The target is sporulation protein YabP from unclassified Eubacteriales, possibly a single domain of it.

Target sequence: MVVNEKREAAVKHNISMDNRQRFSASGIVEVISFEESVIIIDTKQGVLVIKGKNLHIDKLNLETSEIELNGQIDSLTYNSNPKRKTKGFIKSLFK

Starting nanobody, numbered sequentially along the chain: EVQLVESGGGVVQPGGSLRLSCVASRIIFSRSAMAWYRQTPGNQRDWLATILSTGKTFYADSVKGRFTVSRDNAKNTVYLQMNSLRPEDTALYYCRDNTYGYWGQGTLVTVSS

Here is the predicted structure of the unmutated complex.
């Protein structure tokens, strides 16, 4: 068994979704934008776009990198390029 | 260019209060999620609070109940009301536009007797 004396502080990005109504995630960097039909979240694995209806954020704690939301969830989409340069992608979502 | 300018920092005694302001220019402020962070020497910036474009707020556990974030879209301003200040709240305080990732230059808060 190899013991690591120093470990990189990495929070895994996990998601769970119950009945397409309640969504929870870890490894959240920030909430980029919020509307009732679209929530855009920066995660450690890229920008996640959540589309749906009557979306509400119930819990956000960036000390623990966690978010919980509810509503009617229609889609979950990551940008296909998890680069740090997300400004162009985000701008394309705002007309 | 986008500018975020924090103000309202200063020296205050323990138990005191301060109100920080952050004025934004050249962004669509009414649609931006805004946040406050703070930083002590030698440490990473710590998240304190987020205010969504809808006005809904979220807080770090360490400041919940003592700090209140608010926004005035007509003035392109986000505020941080800090009550019951403690010496450990001494830090450089930053506002952030989460939508585009811009930071202000910071305003210093010192809590000392």

All structures and outcomes here are a model's predictions, and none has been checked by measurement.

## Round 1: L52->A and R96->W

The variant carrying L52->A and R96->W shows greatly reduced predicted binding. In the starting design, our first reference, CDR2 residue L52 rests against the target's F34, and R96 in CDR3 forms a salt bridge with the target's E30. Alanine shortens the hydrophobic side chain, tryptophan removes the charge, and the model can no longer place the binder reliably. Either change could be responsible.

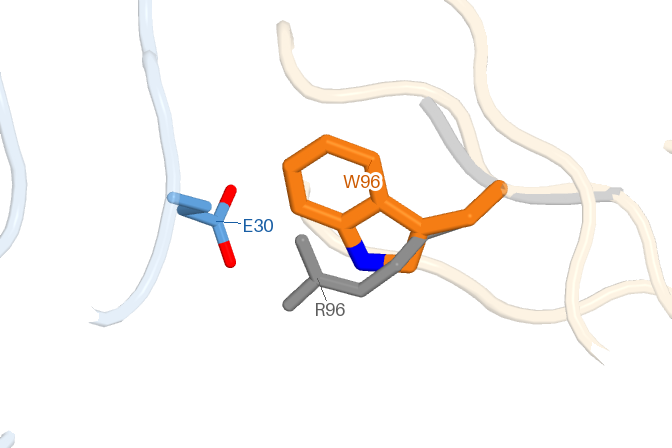
R96->W near the target's E30, with the variant laid onto the earlier pose; the old side chain is gray, the new one orange and target residues blue. Throughout, dashed lines are the polar contacts of just the one model drawn; the description keeps to bonds found in a majority of the models.

## Round 2: F58->M

Per the model, F58->M probably lowers affinity sharply. F58, in CDR2, lies across the target's I57, K59 and L60, and with methionine no trustworthy complex emerges. A flexible chain, though still hydrophobic, is presumably a poor substitute for a flat ring on this stretch of strand.

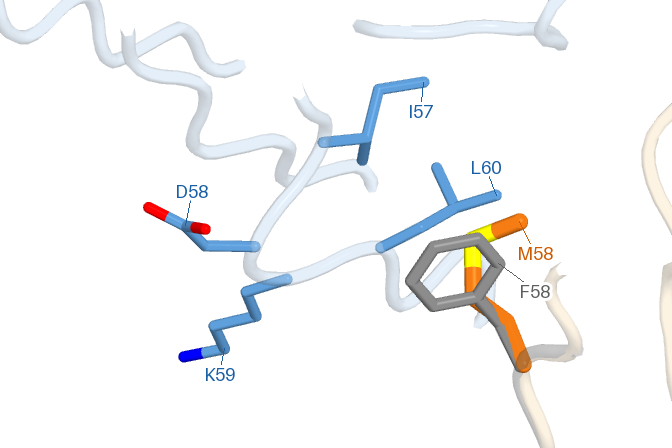
F58->M, laid onto the earlier pose, with target residues I57, D58, K59 and L60.

## Round 3: S53->G

The predicted outcome for S53->G, against the reference, is a large gain. This CDR2 serine only grazes the target's F34, and glycine makes no lasting contact. The new interactions are in CDR1: R31 meets the target's E35, while A33 settles against the target's V31 and forms a backbone hydrogen bond with I32. Glycine may let CDR2 relax so that the neighboring loop seats better. This variant becomes the reference.

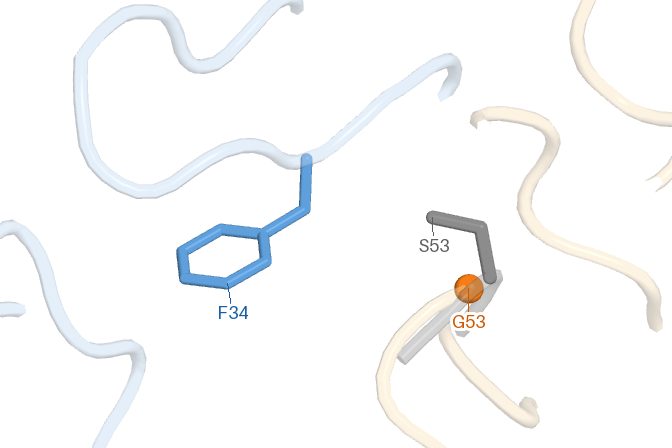
S53->G beside the target's F34.

## Round 4: N98->S

Following N98->S, the modelled complex is about equally stable. N98, in CDR3, hydrogen-bonds to the target's E30 and the backbone of V31, and leans on E30 and I32. Serine keeps only the bond to E30. The binder also loses the bonds from A33 to I32 and from Y37 to E30, at surprisingly little cost. A small polar residue appears sufficient, but the reference keeps asparagine.

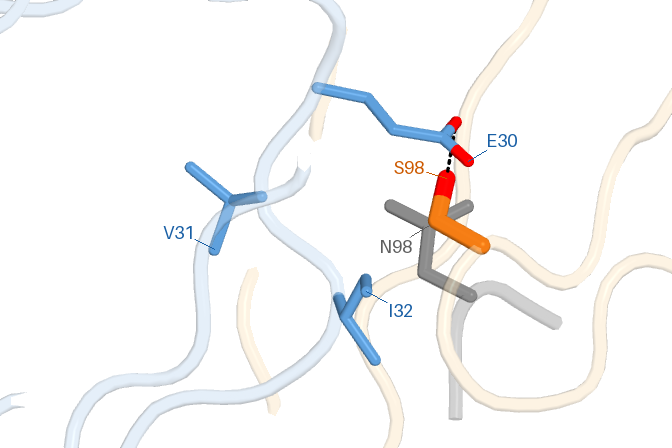
N98->S with target residues E30, V31 and I32.

## Round 5: N98->H

The N98->H variant shows reduced binding in the model. Histidine still touches the target's E30 and bonds to the V31 backbone, but lacks asparagine's hydrogen bond to E30. The binder's Y37 also lets go of E30, and A33 loses its hold on the target's V31 and I32. The ring is perhaps too bulky for a site that accepts serine, and N98 stays.

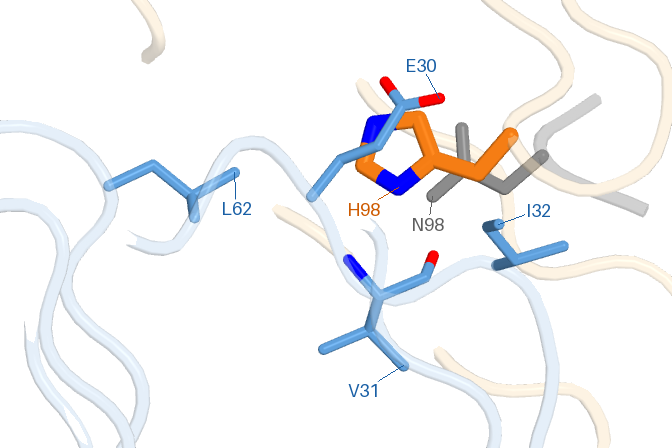
N98->H with target residues E30, V31, I32 and L62.

## Round 6: G53->S and N98->L

Together, G53->S and N98->L are expected to lower affinity substantially. The restored serine again brushes the target's F34, and the CDR1 contacts gained in round 3 disappear. Leucine touches the target's E30, but its side chain cannot make asparagine's hydrogen bonds. Since the pair also undoes an earlier gain, leucine's share of the loss is unclear. Neither mutation is kept.

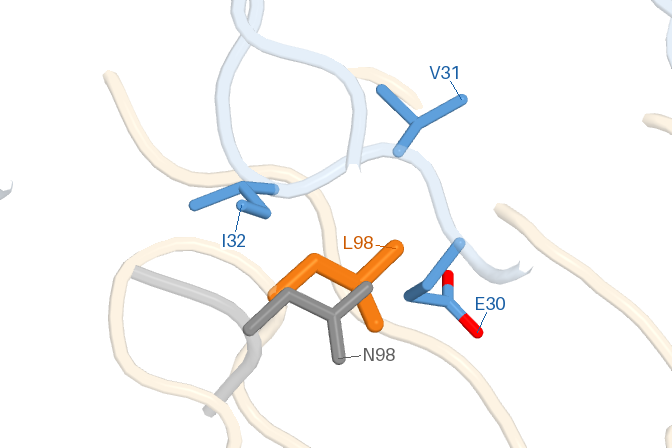
N98->L with target residues E30, V31 and I32.

## Round 7: M34->R and G101->H

For M34->R with G101->H, the computed outcome is a gain. Binder position 34, in CDR1, has no persistent target contact as either residue. In CDR3, G101 hardly reaches the target's K87, whereas histidine lies against K85, and the adjacent Y100 now meets K87. The longer reach of CDR3 is a tempting explanation, but an indirect contribution from arginine cannot be excluded. Both mutations enter the reference.

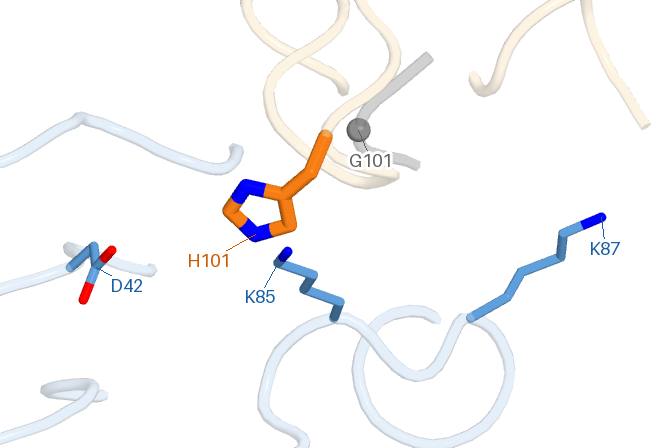
G101->H with target residues D42, K85 and K87.

## Round 8: R31->F

After R31->F, the complex is predicted to be far less stable. In the reference, the binder's R31 forms a salt bridge with the target's E35, touches F94 and bonds backbone to backbone with F34. Phenylalanine might suit the aromatic neighbors, but it cannot pair with a carboxylate, and the model finds no convincing arrangement.

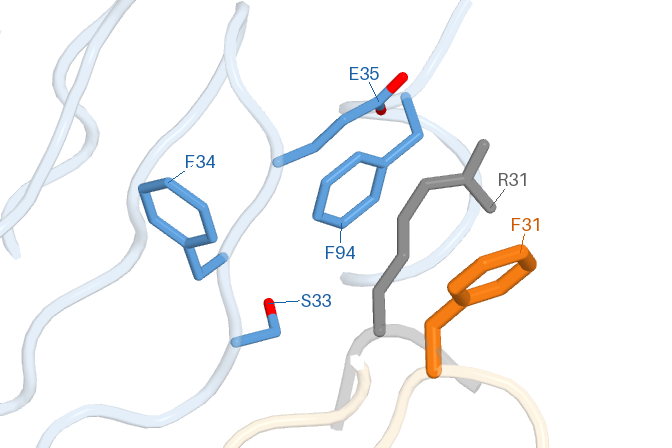
R31->F, laid onto the earlier pose, with target residues S33, F34, E35 and F94.

## Round 9: R31->L

The R31->L variant shows much weaker predicted binding. Again the binder has no dependable placement. With both an aromatic and an aliphatic replacement failing, the likely requirement is arginine's long reach and positive charge opposite the target's E35. R31 stays.

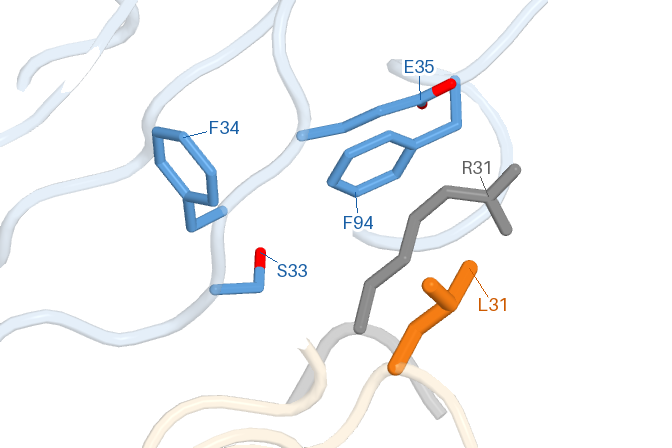
R31->L, laid onto the earlier pose, with target residues S33, F34, E35 and F94.

## Round 10: N98->L

According to the model, N98->L alone probably cuts affinity severely. This time G53 is in place, yet the docking becomes uncertain. Leucine is close to asparagine in size but offers no polar group to the target's E30 or V31 backbone. Taken with serine and histidine, this suggests that position 98 should be both compact and polar.

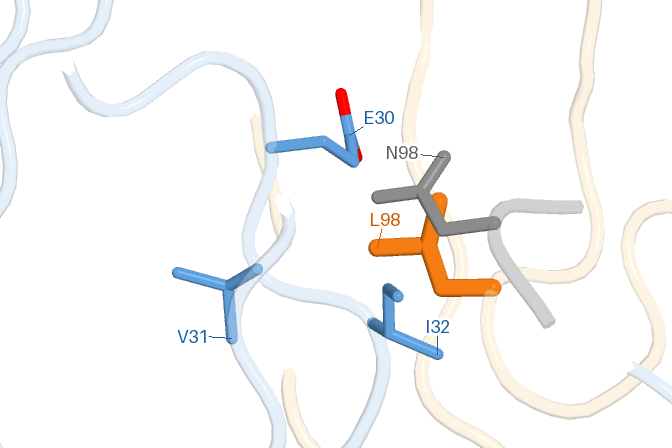
N98->L with target residues E30, V31 and I32.

## Round 11: F58->L

Relative to the reference, F58->L is a large predicted loss. Phenylalanine covers the target's I57, K59 and L60, while the leucine variant yields no credible complex. As with methionine, hydrophobicity alone seems insufficient, which points to the ring's breadth and shape.

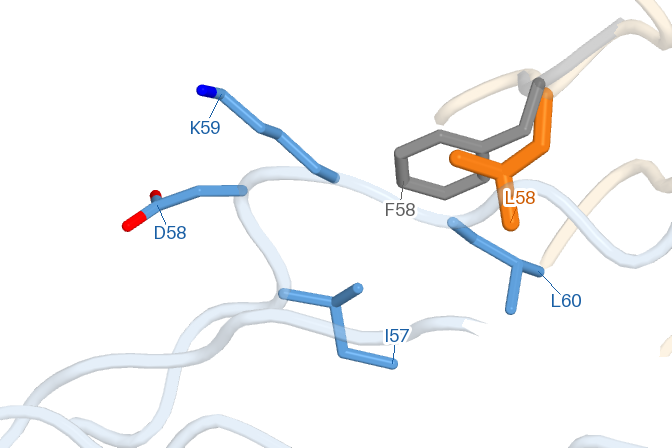
F58->L, laid onto the earlier pose, with target residues I57, D58, K59 and L60.

## Round 12: A33->G

Following A33->G, the modelled complex is much less stable. The binder's A33 touches the target's V31 and shares a backbone hydrogen bond with I32, whereas glycine only skims I32. Binder R31 also loses contacts with the target's F34 and F94, and H101 leaves K85. Removing the methyl probably both leaves a gap and loosens CDR1, so the mutation is dropped.

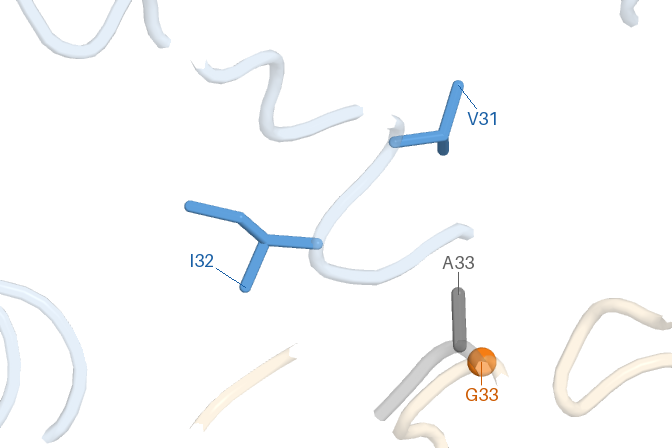
A33->G with target residues V31 and I32.

## Round 13: F29->N and T50->M

The variant with F29->N and T50->M shows greatly reduced computed binding. F29, in CDR1, lies against the target's K91 and F94, and asparagine gives that up. In CDR2, methionine touches the target's L60 just as threonine does. The binder shifts, gaining a hydrogen bond from its S62 to the target's E63 but losing contacts at its R31 and A33. Lost aromatic packing or added bulk could each be the cause, and neither mutation is kept.

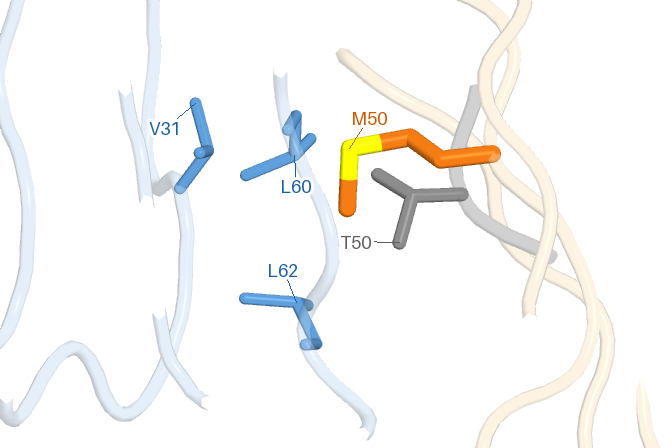
T50->M with target residues V31, L60 and L62.

## Round 14: T54->P

Per the model, T54->P probably boosts affinity. Both residues sit against the target's F34, but proline presents a nonpolar ring and may stiffen the CDR2 turn next to G53. Farther away, the binder's T99 meets the target's K87 and H101 bonds to the K85 backbone, while Y37 and N98 lose their hydrogen bonds to E30. With contacts traded both ways, the source of the gain is uncertain. P54 joins the reference.

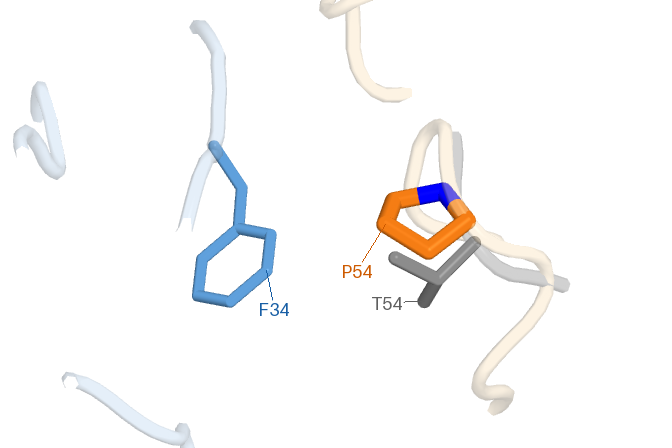
T54->P beside the target's F34.

## Round 15: A33->V

The predicted outcome for A33->V is a gain over the reference. Alanine's side chain meets the target's V31, while valine spreads across V31, I32 and S33. The backbone pairing with I32 passes from binder position 33 to T99. Some contacts go, including binder F29 with the target's K91, R31 with the F34 backbone and N98 with I32. Given the glycine result, fuller nonpolar packing here seems to outweigh those losses. V33 is carried forward.

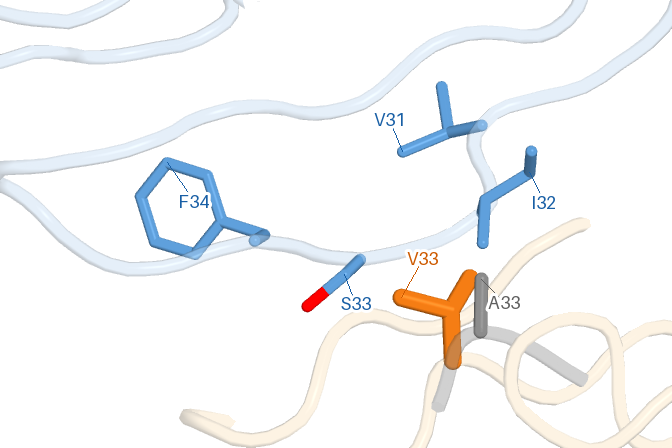
A33->V with target residues V31, I32, S33 and F34.

## Round 16: F58->L

With F58->L made on the updated reference, the complex is expected to be far less stable. Exchanging the ring that covers the target's I57, K59 and L60 again leaves the binder's position unresolved. The gains from P54 and V33 evidently do not compensate, and F58 stays.

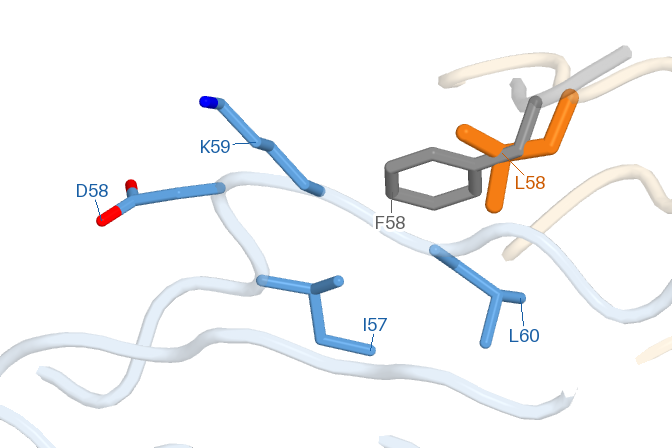
F58->L with target residues I57, D58, K59 and L60.

## Round 17: Y100->F

The Y100->F variant shows essentially unchanged predicted binding. The CDR3 tyrosine is by now only in glancing contact with the target's K87 and K91. Without the hydroxyl, the ring lies against the target's I90 and F94. That is a reasonable hydrophobic match, but it brings no clear benefit, so the reference retains Y100.

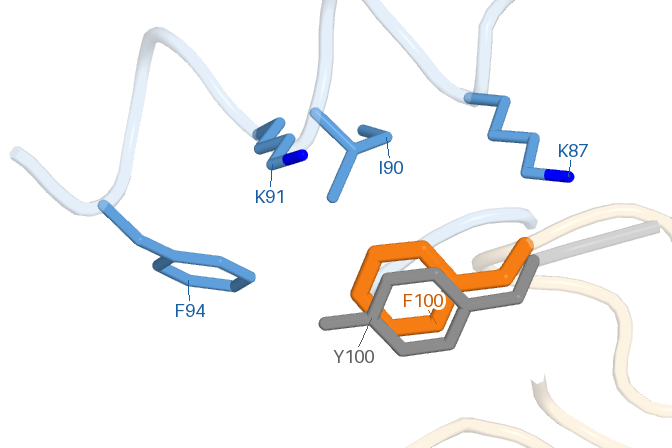
Y100->F with target residues K87, I90, K91 and F94.

## Round 18: V33->N and Y100->N

The model suggests that V33->N with Y100->N lowers affinity greatly. At binder position 33, asparagine trades valine's packing for hydrogen bonds to the backbone of the target's V31 and I32, while N98 and T99 lose backbone-directed bonds to those same residues. N100 loses even tyrosine's light contact, and framework residue W47 leaves the target's L60. N33 may be competing with CDR3 for the strand, though the two mutations cannot be separated. Neither is kept.

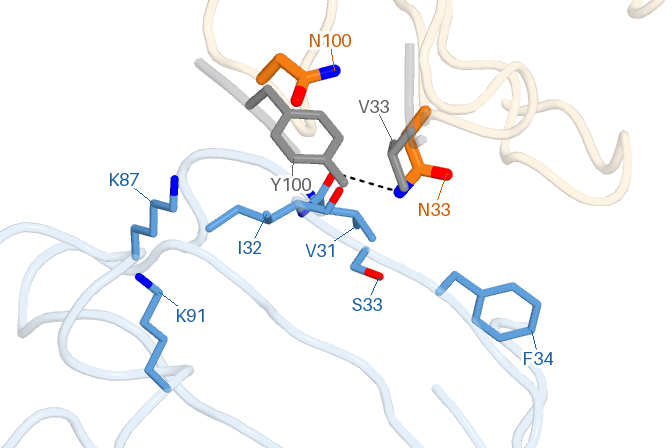
V33->N and Y100->N with target residues V31, I32, S33, F34, K87 and K91.

## The final design

The best design is the reference from round 15, carrying A33->V, M34->R, S53->G, T54->P and G101->H. Its interface is modelled with confidence, and it is predicted to bind far better than the start.

Final sequence: EVQLVESGGGVVQPGGSLRLSCVASRIIFSRSVRAWYRQTPGNQRDWLATILGPGKTFYADSVKGRFTVSRDNAKNTVYLQMNSLRPEDTALYYCRDNTYHYWGQGTLVTVSS

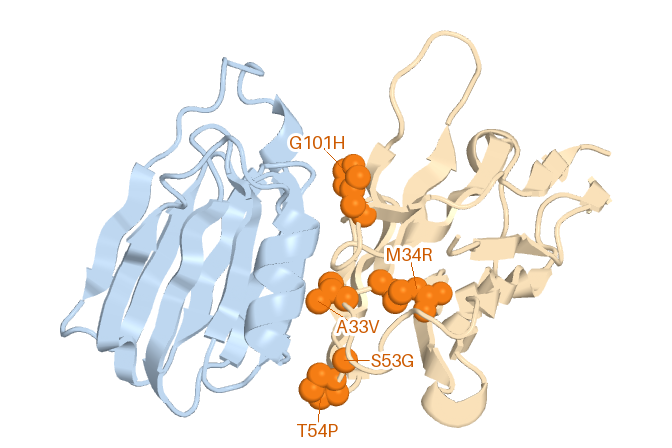
The whole final complex, with the target pale blue, the binder pale orange and the side chains that differ from the start as orange spheres.

## What this target wants

Along the target's E30 to E35 strand, the predictions favor positive charge at both ends, with binder R96 facing E30 and R31 facing E35, although R96 is never tested alone. Between them, they favor a small branched hydrophobe at binder position 33, a compact polar residue at 98, and T99 bonded to the target's I32 backbone. Around the target's F34, they favor nonpolar L52 and P54 with glycine between.

On the target's I57 to L60 strand, the predictions favor the aromatic ring of binder F58, flanked by W47, T50 and a hydrogen bond from K56 to the target's backbone. Near the target's K87, which Y102 contacts in the final design, binder position 100 accepts either tyrosine or phenylalanine.

The changes the model most clearly disfavors are hydrophobic replacements for R31, glycine at 33, methionine or leucine at 58, and histidine or especially leucine at 98.